Engineer: How does a small protein grip a site where greasy strand residues lie among loops rich in arginine? The target is a DUF1579 domain-containing protein from Usitatibacter rugosus.

Target sequence: MERTASMARGSRLSLATRWAACAVLTWVAGCERPAAPVPNAAATGEWRTFEGSWSATGTRQFVDLGPDRRVSTFRLTGSLLLSGEKRLGVGFRAQVMGLSDPRTGMVGRCVWTDERGDQIYSELKGDAVGSGTRIEGTIVGGSGRYTGVTGDYTFRWQSVVDSENDEVSGRVVDLKGRVRTGLVAQAGKVNP

Starting minibinder: MTDKQLKDQVLFLLLWDDDEFYEEYFEDFFEKNKLTKKQKELVIELAKKEGEDVEIFKKVLEGV

Structure prediction before any mutation:
């Protein structure tokens, strides 16, 4: 006696389907809201600050938009050591690519990869690149142990080599930032 | 929470500890995530692998 009535079936379900729009709300929550608490920054107190040293080398390509407007694209790779109070002494390989325009400033994209292969992703913006240029980074996520992190940081770029062969190298000074885990803070936030 | 997500989050928290709030951060995290018995064991093993003070983690997992 297979009474599966399969519900299909689930005729009830037909109701549940319409009602599902509503019951789904309850049901989803009923599974132990996986993100029950969505602590704001104050609730978790989980902002963690960092400083660091960061140096990079790479190349640039230029396009002139007239005599006074040289736009560049750049690709840099380098090493980054983040430090903090107790345990933070993590090294990363950094990769940056971006565009600098004297009229509109600099934008870039940055990936930090640690020794486990786990990554932190950032978006950079600032004034057009030059020695002393102040740059802001926004941490927009990561992979592995950095999954879902958010944060922000600032630094200034200081050129060391700016060769005629479009080679560039330099270091980051005054790197300061903060980061927090996204899983706890974003657990209740389902993407739009 | 999946076992992978748990491992990733614990590893993140271990990197960014503040001396005075180390235990408190983990207490808060574990209270909010309602770990299963298996997951609690996994945290202990992860703490051992990372060279942490396992007794602190045992205390937090039992006291919370």
């Amino acid at each position: 006696m297979e009474r599966t009535a399969s519900m299909a079936r689930g005729s009830r379900l037909s109701l549940a389907t319409r009602w599902a729009a509503c019951a789904v709300l309850t049901w989803v929550a009923g599974c132990e809201r996986p993100a029950a608490p969505v602590p704001n920054a104050a609730a978790t107190g989980e902002w963690r600050t960092f400083e660091g040293s960061w140096s990079a080398t790479g190349t640039r390509q230029f396009v002139d938009l007239g005599p006074d407007r040289r736009v560049s694209t750049f690709r840099l790779t380098g090493s980054l050591l983040l430090s903090g109070e107790k345990r933070l002494g993590v090294g990363f390989r950094a990769q940056v690519m971006g565009l600098s325009d004297p009229r509109t400033g600099m934008v870039g994209r940055c990936v930090w990869t640690d020794e486990r292969g786990d990554q932190i992703y950032s978006e950079l913006k600032g004034d057009a690149v030059g020695s002393g240029t102040r740059i802001e980074g926004t941490i927009v996520g990561g992979s592995g142990r950095y999954t879902g992190v958010t944060g922000d940081y600032t630094f200034r770029w200081q050129s060391v080599v700016d060769s005629e062969n479009d080679e560039v190298s330099g270091r980051v000074v005054d790197l300061k930032g903060r980061v927090r885990t996204g899983l706890v803070a974003q657990a209740g936030k389902v993407n739009p | 929470m999946t076992d992978k997500q748990l491992k990733d989050q614990v590893l993140f928290l271990l990197l960014w500890d503040d001396d005075e709030f180390y235990e408190e951060y983990f207490e808060d995290f574990f209270e909010k995530n309602k770990l299963t018995k298996k997951q609690k064991e996994l945290v202990i093993e992860l703490a051992k692998k990372e060279g942490e003070d396992v007794e602190i983690f045992k205390k937090v997992l039992e006291g919370v």

Analyst: It has to cover nonpolar surface while leaving charged groups with partners or water. Every structure and binding effect here is a computational judgment of a predicted interface, with nothing measured. The starting binder has no dependable placement.

Engineer: First come binder mutations D8N and F21Y, in helices 1 and 2, with no contacts yet to compare.

Analyst: Predicted binding is stronger, and this becomes the baseline. N8 rests against target G144 and R145, hydrogen bonding to the G144 backbone, while Y21 finds no lasting partner. The neutral amide may suit that loop, though neither mutation is isolated.

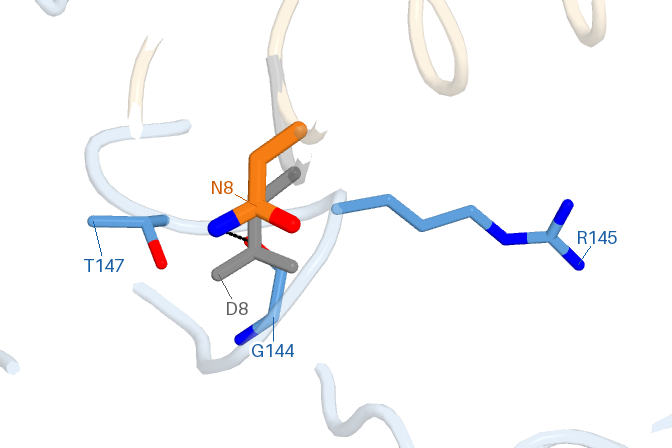
D8N beside target G144, R145 and T147, with the old side chain gray, the new orange and target residues blue. Each close-up shows one of several predicted models, with close polar atoms joined by dashes; a bond that most other predictions lack is treated as absent in the text.

Engineer: Next, E24N and Y25D in helix 2. E24 has no regular contact, and Y25 leans on target R48.

Analyst: The pair ranks higher and is kept. D25 forms a salt bridge with R48, plausibly outweighing repulsion from target E46, and N24 grazes target R3. The binder shifts, bringing its F12 onto R48 but losing L14's backbone hydrogen bond to target R87.

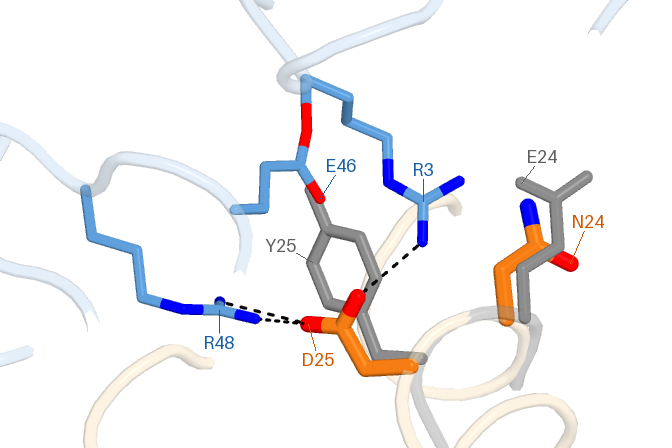
Y25D and E24N with target R3, E46 and R48.

Engineer: What about L14F and F29Q? Neither old side chain consistently touches the target.

Analyst: They are expected to reduce affinity, so the baseline stays. F14 gains nothing, and Q29 only skims target A43 through E46 and R48. The binder moves and its D18 loses a salt bridge to target K86, a possible cost.

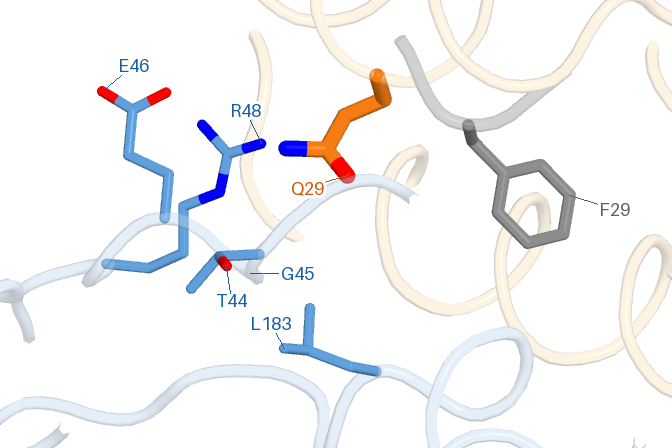
F29Q with target T44, G45, E46, R48 and L183.

Engineer: Then L13I and L15F, in helix 1. L13 brushes target R48, and L15 sits against target V90, R145 and Y146.

Analyst: Predicted binding is far weaker, with no reliable docking. A rigid ring may not fit leucine's space, though isoleucine could also strain the helix.

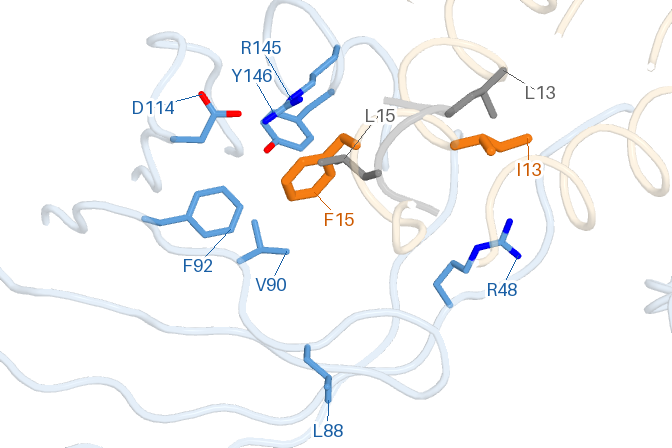
L15F and L13I with target R48, L88, V90, F92, R145 and Y146.

Engineer: And L15F with L14A, where L14 has no stable partner?

Analyst: This also ranks far lower and has no clear placement. Suspicion grows around the shared L15F, though it never appears alone.

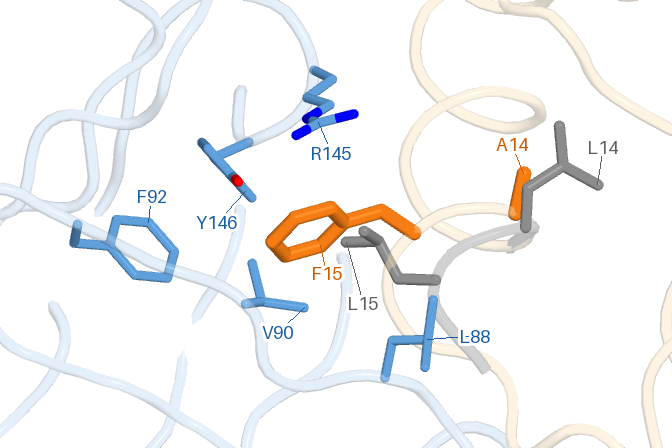
L15F and L14A with target L88, V90, F92, R145 and Y146.

Engineer: Suppose L15M comes with L11Y. L11 lies against target R116 and R145.

Analyst: That is expected to be a much weaker binder, again without a settled position. Leucine's branched shape may matter at 15, or tyrosine may crowd the arginines.

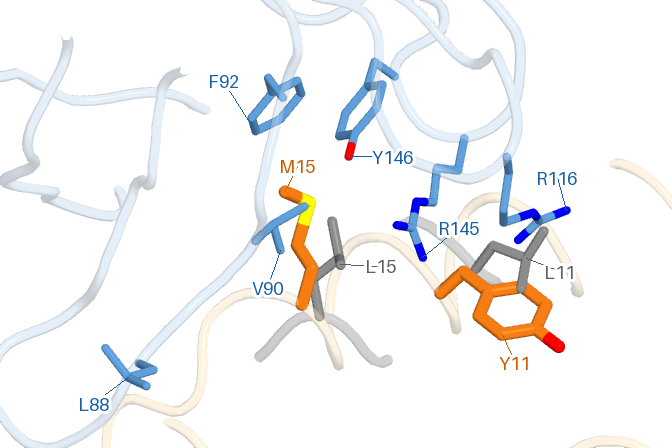
L15M and L11Y with target L88, V90, F92, R116, R145 and Y146.

Engineer: How about N8F and Y21W? N8 lies on target G144 and R145, and Y21 now touches target R3, with a backbone hydrogen bond.

Analyst: They are predicted to be very harmful, leaving the arrangement uncertain. Both add bulk, and phenylalanine may be too large and nonpolar for that loop.

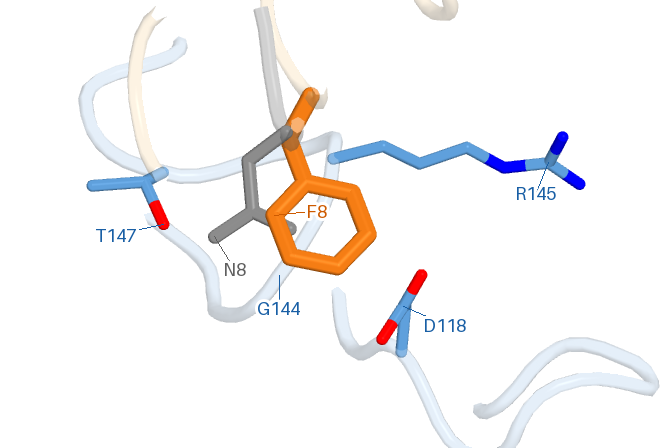
N8F with target D118, G144, R145 and T147.

Engineer: Now Q5E and E20F. Q5 has no persistent contact, and E20 just reaches target R3.

Analyst: These are predicted to be harmless but no help, so they aren't kept. E5 grazes target L183 and F20 finds no partner. A shift breaks D18's bridge to target K86 here too, so losing it need not be costly.

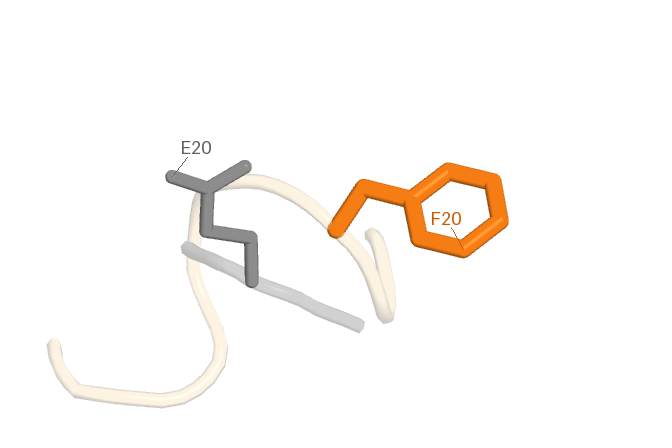
E20F, with no target residue close enough to draw.

Engineer: Take D25I and N33P. D25 pairs with target R48 near E46, and loop residue N33 brushes target A185 and Q186.

Analyst: The variant ranks far lower, and its docking is unresolved. Isoleucine cannot make the salt bridge, and proline may distort the loop; either could be responsible.

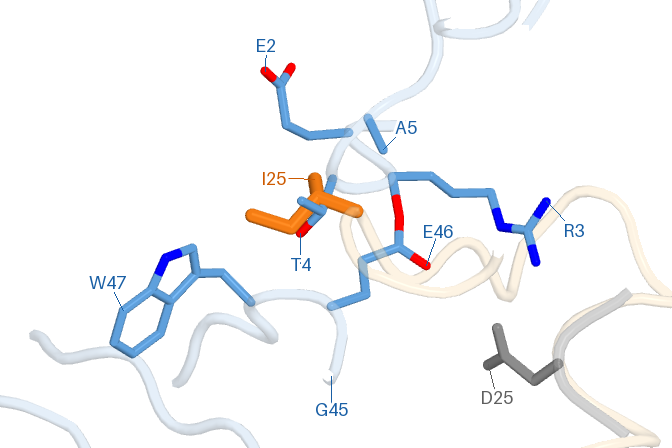
D25I with target R3, G45, E46, W47 and nearby residues.

Engineer: What of L11M and W16Y? L11 touches target R116 and R145, while W16, in the loop after helix 1, contacts target R48, T49, L88 and V179.

Analyst: Expected affinity drops sharply, and no trustworthy complex emerges. Tyrosine probably covers less of that patch than tryptophan, though L11M may contribute.

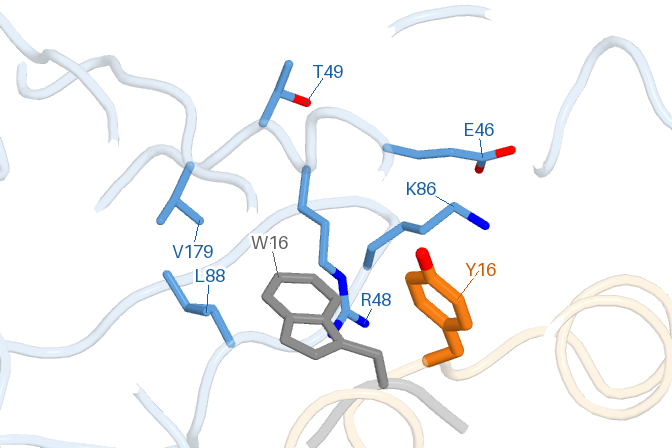
W16Y with target E46, R48, T49, K86, L88 and V179.

Engineer: Next are D17N and Y22L. Loop residue D17 has a salt bridge to target R87, and Y22 has no regular partner.

Analyst: Predicted binding is far stronger, making this the baseline. N17 and R87 share a backbone-to-backbone hydrogen bond, and L22 packs against R87. As the binder shifts, L14 regains its backbone bond to R87, and W16 hydrogen bonds with target R48 and T49. Binder F12 leaves target Y146, and D18's bridge to K86 goes. The new hydrogen bonds plausibly outweigh the lost charge pairs, but the credit belongs to both mutations together.

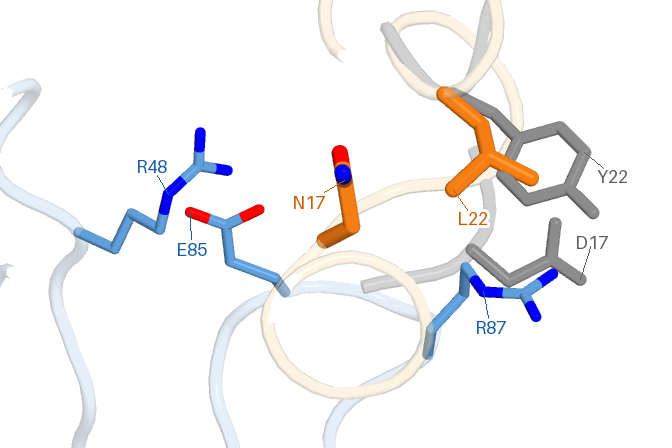
D17N and Y22L with target R48, E85 and R87.

Engineer: From there, L13V and L14K? L13 now rests on target T44, and L14 has that backbone bond to R87.

Analyst: They rank far lower, with no convincing placement. Lysine might be repelled by R87, and valine is shorter and less suited to a helix.

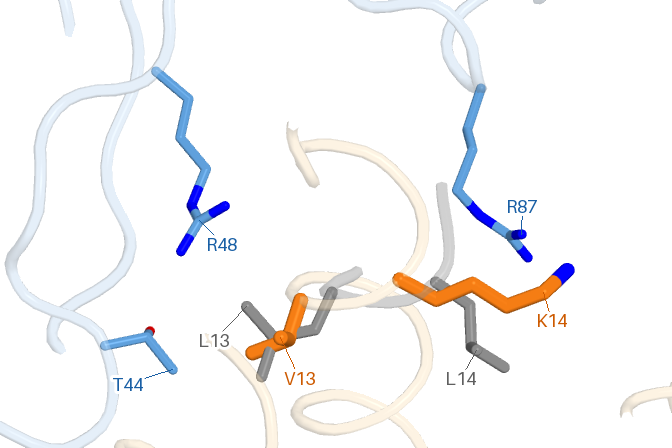
L13V and L14K with target T44, R48 and R87.

Engineer: Consider N8S and D25N. N8 hydrogen bonds to the target's G144 backbone, and D25 bridges to target R48.

Analyst: This is expected to be a far weaker binder. S8 only skims target G144, R145 and T147, and N25 only skims E46 and R48. The binder slides, its F12 meeting target R180 and its W16 leaving target I120. Serine seems too short, and asparagine lacks the charge, but their effects can't be separated.

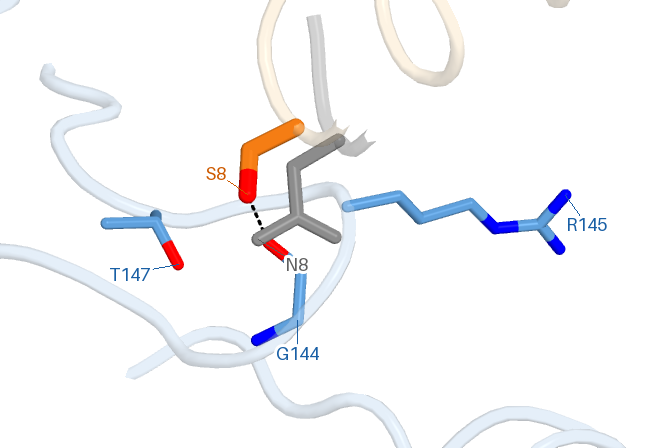
N8S with target G144, R145 and T147.

Engineer: What about K32R and E50D? K32 grazes target N40 and A42, and E50, in helix 3, forms a salt bridge with target R116.

Analyst: Although both preserve charge, they are predicted to be very harmful, and the docking becomes uncertain. Aspartate may fall short of R116.

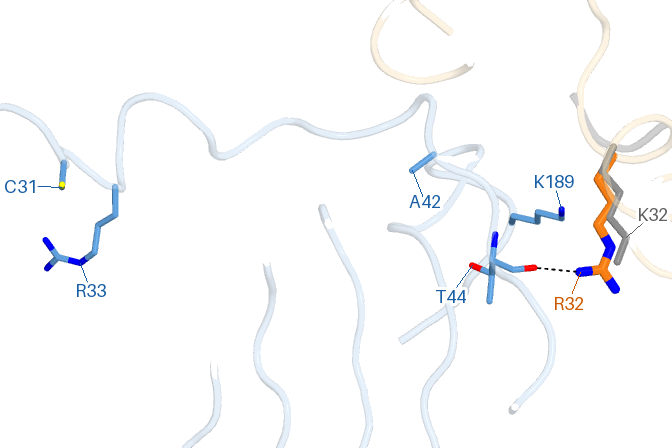
K32R with target C31, R33, A42, T44 and K189.

Engineer: And E50D with N8L, replacing the asparagine on target G144 and R145?

Analyst: Predicted binding is again far weaker, with no dependable placement. Leucine lacks the hydrogen-bonding amide, and the recurring E50D remains suspect, though unproven.

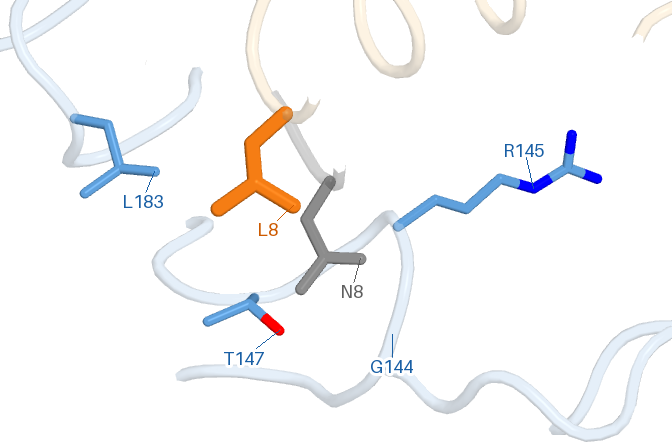
N8L with target G144, R145, T147 and L183.

Engineer: Which design comes out best?

Analyst: The one carrying D8N, F21Y, E24N, Y25D, D17N and Y22L. It ranks far higher than the start, with a confidently predicted interface.

Final sequence: MTDKQLKNQVLFLLLWNDDEYLENDFEDFFEKNKLTKKQKELVIELAKKEGEDVEIFKKVLEGV

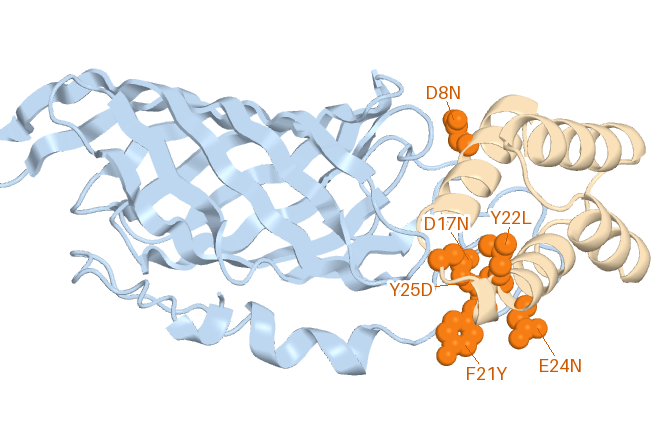
The final complex, with target pale blue, binder pale orange and side chains differing from the start as orange spheres.

Engineer: So what does this target want from a binder?

Analyst: The predictions favor a nonpolar center. Binder F12 covers target V149, V179 and T181, L15 meets L88, V90 and Y146, and W16 spreads across F50, L82, L88, I120 and V179. Around these, they favor asparagine at binder position 8 for target G144, and N17 with L22 at target R87, supported by backbone hydrogen bonds from binder L14, L15 and N17. Acids complete the rim: binder D25 for target R48, E50 for R116, and D19 and E52 for R87.

Since mutations come in pairs, the cautions are tentative. The predictions disfavor replacing the binder's L11, L15 or W16, putting serine or greasy residues at 8, neutralizing D25 or shortening E50.